The starting design is a helical minibinder of 93 residues that lays its second helix against a nucleotidyltransferase domain-containing protein from Hydrogenimonas thermophila. Every structure and outcome here comes from prediction, and none from measurement.

Target: MFYEKSRIYGTTKKLDIETLKKFFNDKRLSFVKVALLFGSRAEGKEHLRSDYDFALLMDEKADDGWGVKAKAYDLIGEIFDLDECDFDIVDLSCANSCIIDSIKDSFIILKGSEDEVSRVFTKYNK

Starting binder: SLEEEVRRIVRDILREAKRRIPEASVRTAKKIKLRSLYRAYQALSRLLARYKARGEVTAEESKRIKESVKDLLIEVLDERIERVRRREEAEAQ

In silico complex, binder last:
């Protein structure tokens, strides 16, 4: 259903930062503790086909048995009305240090306190 | 029957994924796989909860059905993603 919208126009739906913050506060996403935007859209270098790059810290207790990342993909796609080709998710609980380093150089906080975000990056500070 | 309802869930999930995966990049196809698995899990869990409440399936049988369906979906979806990967490699040459 929502896949047709992206395919028809060949462009990624525009969502401003305040809208992204509002969407991450949806009760269905309460298991997402921290949400960061990174990549081209965080740097202001995006164009019409640029993905949304999200880095998420998720409560693993919300795992329904088949993966919390799968749950996040489905709910974000539904709530944000985005196609799978429009966004990517990095799981902050298991991302390697190279990926973490690139995120911490250029990101926007969509959900979570600055202290929570700092603790995520401190874990990988080496 | 339970068997018929389980097969319907699997069929519907696989029909949609098999339609979409060939049109996607490997990267997008992997995301389609993840969403397909989650949707199958939700539908199967609701179905099995009803049968368990009626005493028609045990908790252990429910777990075994879930695992069997998960293994089947992963096997089928991974094979389809592998086809896309090979096509992308051929096009890159």
């Amino acid at each position: 259903m929502f896949y047709e919208k992206s395919r028809i126009y060949g462009t990624t739906k525009k969502l401003d930062i305040e809208t992204l913050k509002k969407f991450f506060n949806d009760k269905r996403l309460s298991f997402v503790k921290v949400a960061l935007l990174f990549g081209s859209r965080a740097e202001g270098k995006e164009h019409l086909r640029s993905d949304y790059d999200f880095a998420l810290l998720m409560d693993e207790k919300a795992d329904d048995g088949w993966g919390v990342k799968a749950k996040a993909y489905d709910l974000i796609g539904e709530i944000f009305d985005l196609d799978e080709c429009d966004f990517d998710i990095v799981d902050l609980s298991c991302a390697n240090s190279c990926i973490i380093d690139s995120i911490k150089d250029s990101f926007i906080i969509l959900k979570g306190s600055e202290d929570e975000v700092s603790r995520v990056f401190t874990k990988y500070n080496k | 029957s339970l068997e018929e309802e389980v097969r319907r869930i699997v069929r519907d999930i696989l029909r949609e994924a098999k339609r979409r995966i060939p049109e996607a990049s490997v990267r997008t196809a992997k995301k389609i796989k993840l969403r397909s698995l989650y949707r199958a899990y939700q539908a199967l869990s609701r179905l099995l909860a009803r049968y368990k409440a009626r005493g028609e399936v045990t908790a252990e049988e429910s777990k075994r059905i879930k695992e069997s369906v998960k293994d089947l979906l992963i096997e089928v979806l991974d094979e389809r993603i592998e086809r896309v990967r090979r096509r992308e490699e051929a096009e890159a040459q």

That helix packs against the target's Ala70, Lys71 and Tyr73 and presents positive charges to its Asp51, Asp74, Glu84 and Asp88. The second and third helices together meet the target's loop residue Trp66. Each round makes replacements in the parent, the best binder so far.

## Round 1

What happens on changing arginine 27 to lysine and leucine 73 to tyrosine?

Computed binding goes down, and the parent stays. Lys27 keeps the salt bridges to the target's Asp51 and Asp88, but the binder's Tyr73 loses the packing that leucine had on Trp66. That loss is a plausible cause, though neither replacement is tested alone.

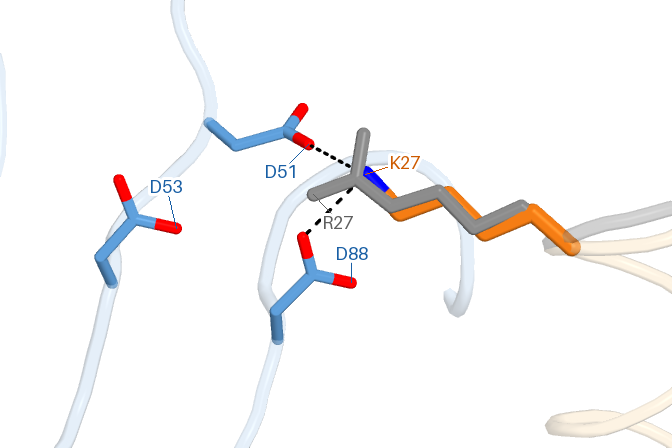
Arginine 27 to lysine near the target's Asp51 and Asp88, with the old side chain gray, the new one orange and target residues blue. These views use one predicted model apiece and draw its polar contacts as dashes; some don't hold up in repeat predictions, and the text doesn't count them.

## Round 2

What about tyrosine 41 to arginine with lysine 66 to methionine?

Computed binding goes up, making this the new parent. Arg41 trades a hydrogen bond to the backbone of the target's Asp64 for a salt bridge with that residue, and still packs on Trp66. The binder's Met66 rests its flexible, nonpolar chain on Trp66, which lysine only grazed. Either could account for the gain.

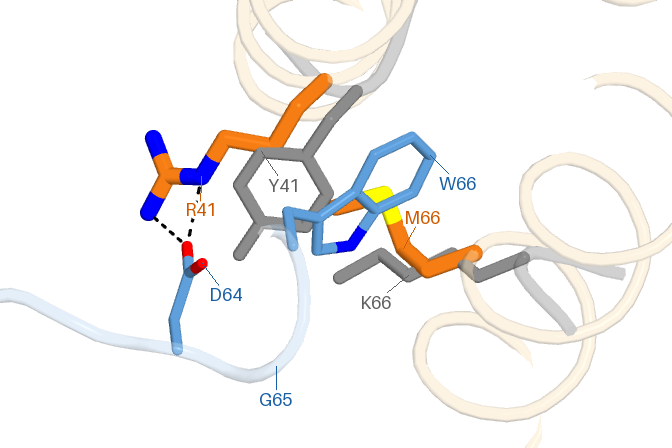
Tyrosine 41 to arginine and lysine 66 to methionine, with the target's Asp64 and Trp66.

## Round 3

How do arginine 39 to glutamine and leucine 47 to valine fare?

Computed binding holds about level, so the parent is kept. Gln39 makes a hydrogen bond to the target's Asp74 in place of a salt bridge, and position 47 has no lasting contact either way. A neutral polar group seems adequate at 39.

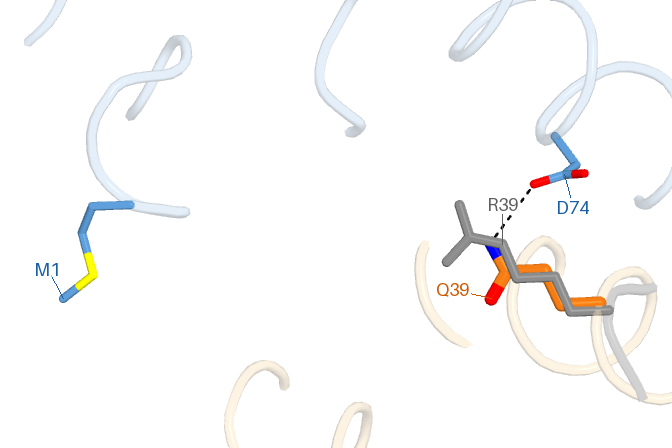
Arginine 39 to glutamine, with the target's Met1 and Asp74.

## Round 4

What follows from aspartate 12 to glutamate and isoleucine 32 to leucine?

Computed binding goes down, and neither is kept. Position 12 stays off the interface, and Leu32 lies against the target's Glu84 as isoleucine did. The contacts do not explain the decline.

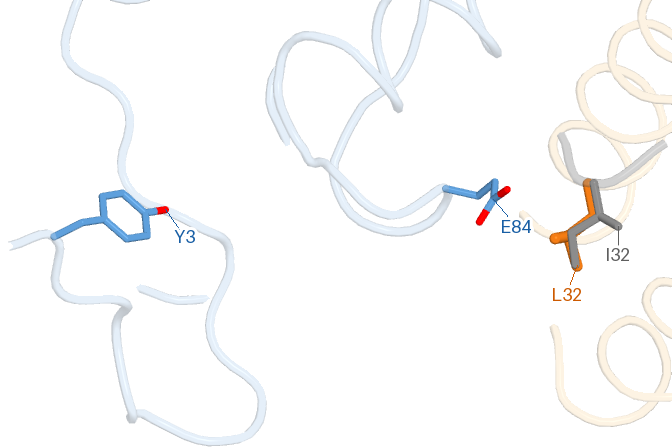
Isoleucine 32 to leucine, with the target's Tyr3 and Glu84.

## Round 5

And isoleucine 32 to leucine, leucine 37 to phenylalanine and lysine 70 to methionine?

Computed binding goes down sharply, with no reliable placement of the binder, so the parent stands. There, Ile32 touches the target's Glu84, while Leu37 and Lys70 pack on its Trp66. Lys70 also hydrogen-bonds to the target's Gly65 backbone, which methionine's side chain cannot do, and phenylalanine may crowd Trp66.

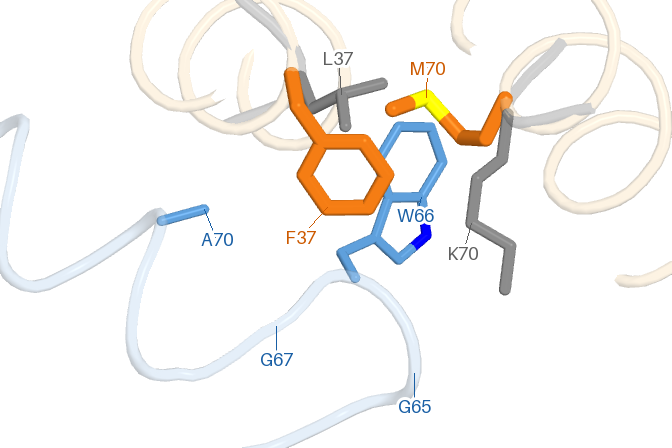
Lysine 70 to methionine and leucine 37 to phenylalanine, laid onto the parent's pose near the target's Gly65 and Trp66.

## Round 6

What comes of lysine 31 to arginine with leucine 37 to isoleucine?

The pair sends computed binding far down, leaves the pose uncertain and is discarded. The parent's Lys31 packs on the target's Tyr73 and Glu84, hydrogen-bonds to the Glu84 and Phe87 backbone, and pairs with Asp88. Arginine's broader tip may fit there poorly, or isoleucine's earlier branch may disturb packing on Trp66.

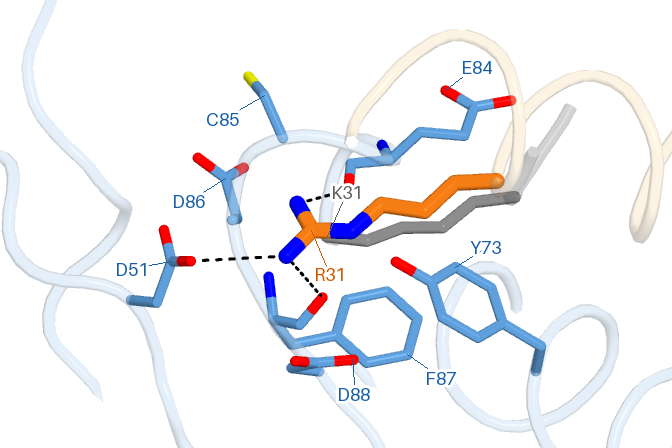
Lysine 31 to arginine, with the target's Tyr73, Glu84, Phe87 and Asp88.

## Round 7

What do leucine 34 to valine and arginine 35 to tyrosine do?

Computed binding goes down steeply, no dependable pose emerges, and the parent remains. Its Leu34 covers the target's Ala70 and Tyr73, while Arg35 lies along Tyr73 and forms salt bridges with Asp74 and Glu84. Valine's shorter reach and tyrosine's lack of charge may both matter.

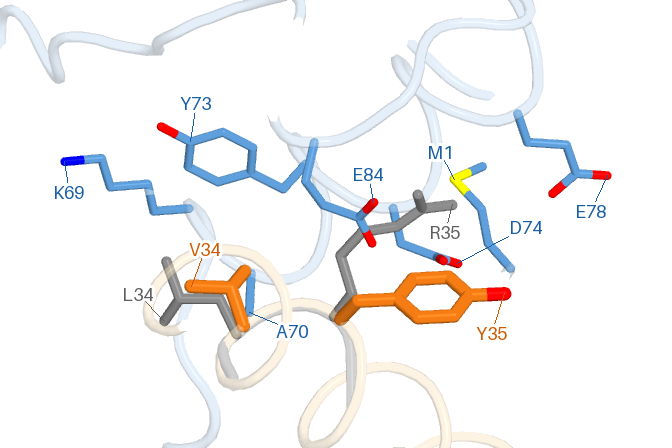
Arginine 35 to tyrosine and leucine 34 to valine, laid onto the parent's pose near the target's Ala70, Tyr73, Asp74 and Glu84.

## Round 8

What about arginine 20 to lysine, lysine 31 to arginine and leucine 34 to isoleucine?

Computed binding goes far down, and the set is dropped. Lys20 still pairs with the target's Glu84, and Ile34 still meets Ala70 and Tyr73. Arg31 keeps lysine's partners, adding a salt bridge to Asp51 and a hydrogen bond to Tyr73. The binder shifts, and its Ser25 and Thr28 gain hydrogen bonds to the target's Glu4. The added contacts do not explain the drop, but the shift may signal a poorer fit.

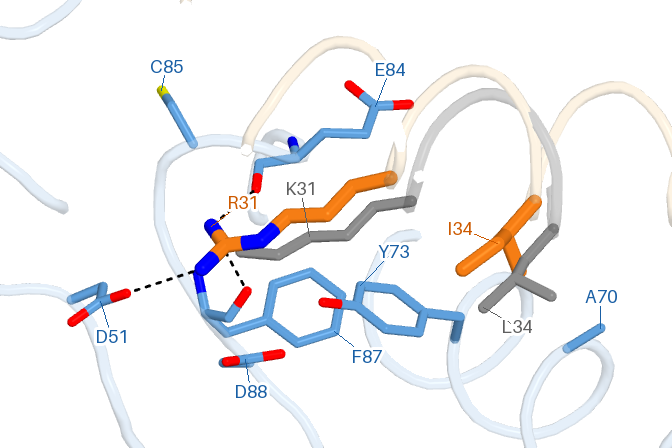
Lysine 31 to arginine and leucine 34 to isoleucine, with the target's Asp51, Ala70, Tyr73 and Asp88.

## Round 9

How do leucine 37 to methionine, tyrosine 38 to phenylalanine and alanine 40 to leucine fare?

Computed binding goes down, leaving the parent in place. Met37 stays on the target's Trp66, Leu40 now packs there too, and Phe38 keeps tyrosine's contacts with Ala70, Lys71 and Asp74. No lost contact accounts for the result.

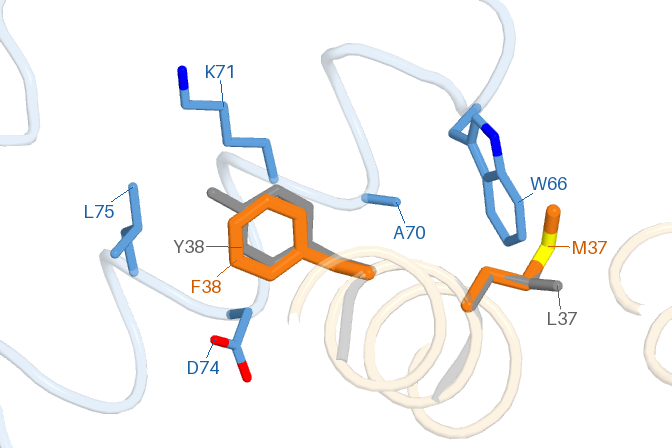
Tyrosine 38 to phenylalanine and leucine 37 to methionine, with the target's Trp66, Ala70, Lys71 and Asp74.

## Round 10

What follows from serine 25 to asparagine, arginine 41 to phenylalanine and lysine 63 to arginine?

Computed binding goes down heavily, and none is kept. Positions 25 and 63 have no stable hold on the target before or after. Phe41 packs on the target's Asp64 and Trp66 but loses the salt bridge. Unlike arginine or the original tyrosine, it offers Asp64 no polar group, a possible cause.

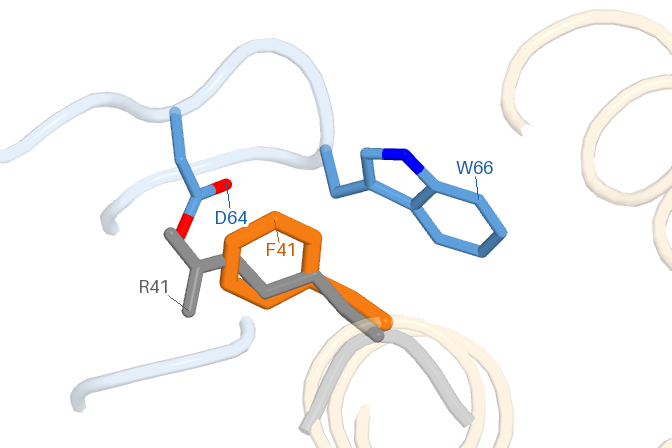
Arginine 41 to phenylalanine, with the target's Asp64 and Trp66.

## Round 11

And threonine 28 to valine with tyrosine 38 to methionine?

Computed binding goes far down and the placement is doubtful, so the parent stays. Its Thr28 only brushes the target's Glu84 and Cys85, whereas Tyr38 spreads across Ala70, Lys71 and Asp74. A flexible chain may cover that surface less well than a ring.

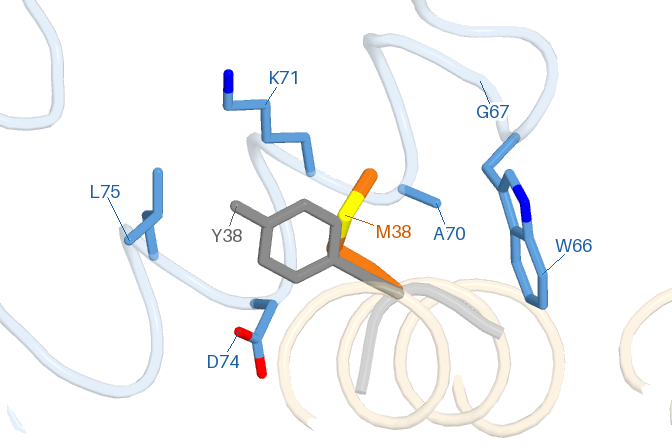
Tyrosine 38 to methionine, with the target's Ala70, Lys71 and Asp74.

## Round 12

What comes of leucine 34 to lysine, arginine 39 to serine and arginine 41 to leucine?

With all three, computed binding goes down sharply and no trustworthy pose remains. The parent is kept. Lysine would put a charge where leucine packs on the target's Ala70 and Tyr73, and the other replacements remove the charges paired with Asp74 and Asp64. Their shares cannot be separated.

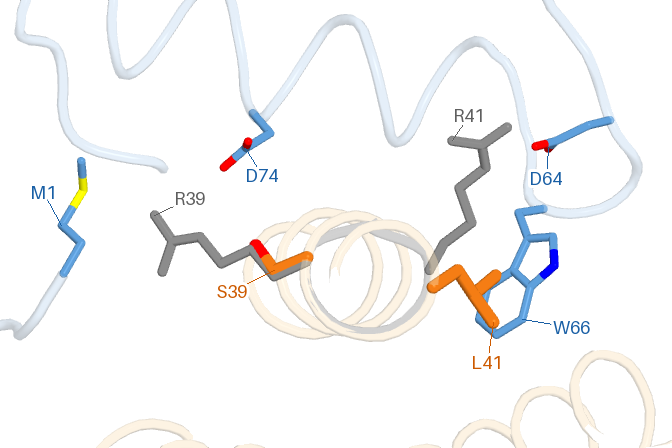
Arginine 41 to leucine and arginine 39 to serine, laid onto the parent's pose near the target's Asp64, Trp66 and Asp74.

## Round 13

What do arginine 19 to glutamate, glutamate 23 to leucine and arginine 41 to methionine do?

Computed binding goes down steeply, the pose is unresolved, and the set is discarded. Of these positions, only 41 holds the target steadily in the parent. Methionine cannot pair with the target's Asp64, a plausible but unisolated cause.

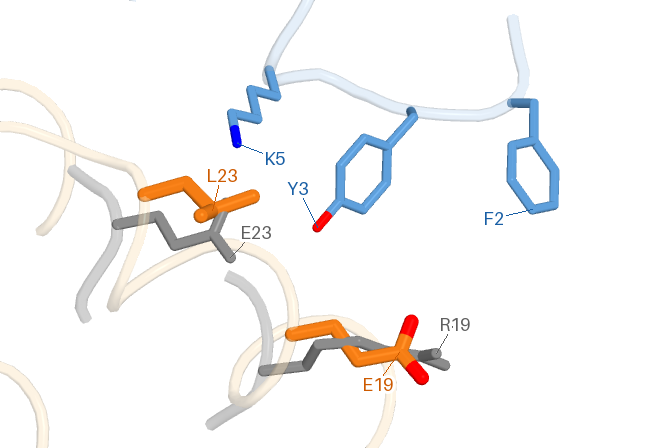
Glutamate 23 to leucine and arginine 19 to glutamate, with the target's Phe2, Tyr3 and Lys5.

## Round 14

What about arginine 19 to methionine, arginine 20 to tryptophan and arginine 35 to methionine?

Computed binding goes far down, without a credible pose, and the parent stands. Its Arg19 has no regular partner, but Arg20 pairs with the target's Glu84, and Arg35 with both Asp74 and Glu84. Removing those charges probably suits this acidic patch badly.

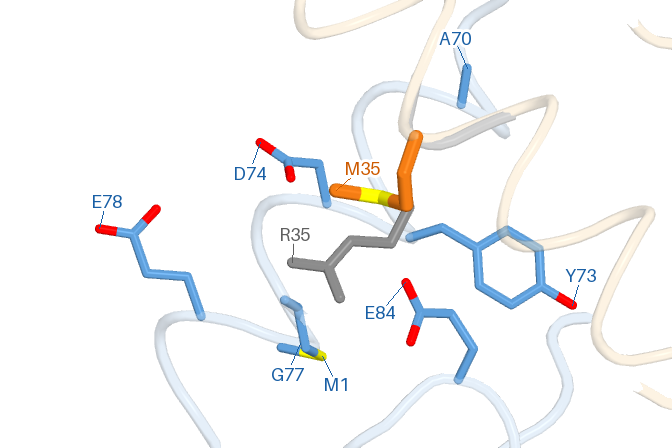
Arginine 35 to methionine, laid onto the parent's pose near the target's Tyr73, Asp74 and Glu84.

## Round 15

How do arginine 35 to alanine and arginine 41 to serine fare?

Again computed binding goes down sharply, the placement is unreliable, and neither is kept. Such short, neutral side chains would likely forfeit both the salt bridges to the target's Asp74, Glu84 and Asp64 and the packing on its Tyr73 and Trp66.

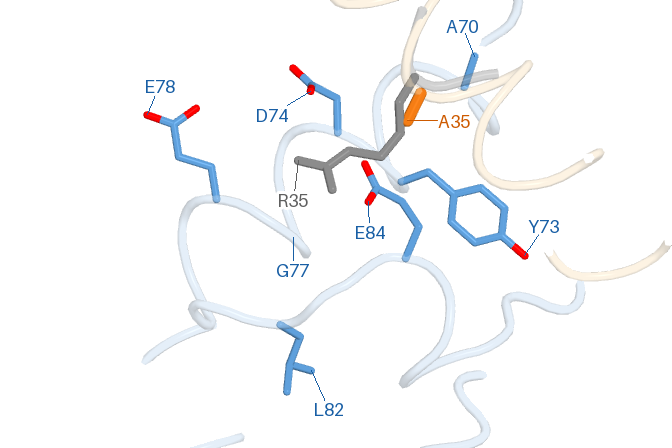
Arginine 35 to alanine, with the target's Tyr73, Asp74 and Glu84.

## Round 16

What follows from glutamate 16 to arginine, arginine 19 to leucine and tyrosine 38 to tryptophan?

Computed binding goes up, and all three pass into the new parent. Trp38 keeps tyrosine's contacts with the target's Ala70, Lys71 and Asp74 and also reaches Trp66, while the binder's Arg41 stops packing on Asp64 but keeps its salt bridge. Positions 16 and 19 make no lasting contact, so the larger ring is a likely, though untested, explanation.

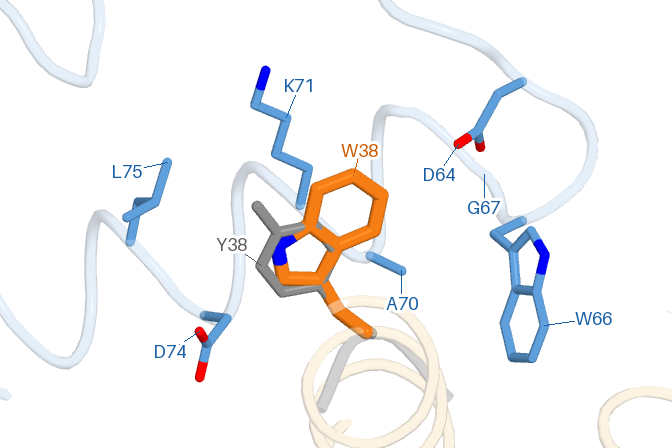
Tyrosine 38 to tryptophan, with the target's Trp66, Ala70, Lys71 and Asp74.

## Round 17

And serine 25 to alanine, leucine 37 to glutamate and leucine 44 to tyrosine?

Computed binding goes far down, the pose cannot be trusted, and the parent stays. Its Ser25 has no steady partner, but Leu37 and Leu44 both rest on the target's Trp66. A charge and a bulkier ring may each disrupt that nonpolar packing.

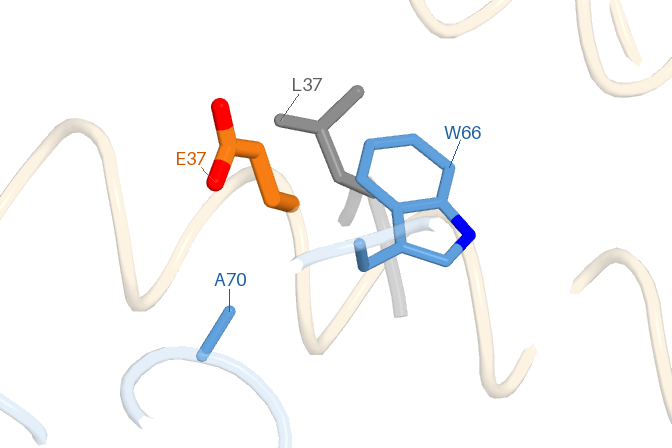
Leucine 37 to glutamate, with the target's Trp66 and Ala70.

## The resulting design

The best design comes from round 16 and carries Arg16, Leu19, Trp38, Arg41 and Met66. Its computed binding is far above that of the start, and its interface is predicted with confidence.

Final binder: SLEEEVRRIVRDILRRAKLRIPEASVRTAKKIKLRSLWRARQALSRLLARYKARGEVTAEESKRIMESVKDLLIEVLDERIERVRRREEAEAQ

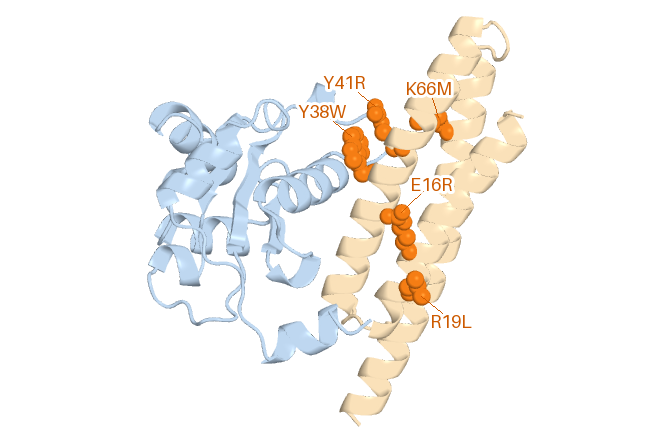
The final complex, with the target pale blue, the binder pale orange and side chains that differ from the start as orange spheres.

The predictions favor positive charge facing the target's acids: binder Arg20 and Arg35 at Glu84, Arg35 also at Asp74, Arg27 and Lys31 at Asp88, and Arg41 at Asp64. Position 39 appears to accept glutamine. They also favor close packing, with binder Ile32 on Glu84, Leu34 on Ala70 and Tyr73, and a large ring at 38. The target's Trp66 is best served by the binder's Leu37, Trp38, Leu44, Met66 and the long chains of Arg41 and Lys70.

Since replacements always come in groups, the cautions are inferences. The predictions argue against removing the charge at 35, putting a nonpolar or short side chain at 41, placing charges at 34 or 37, and assuming that similar side chains are interchangeable at 31, 32, 34 or 37.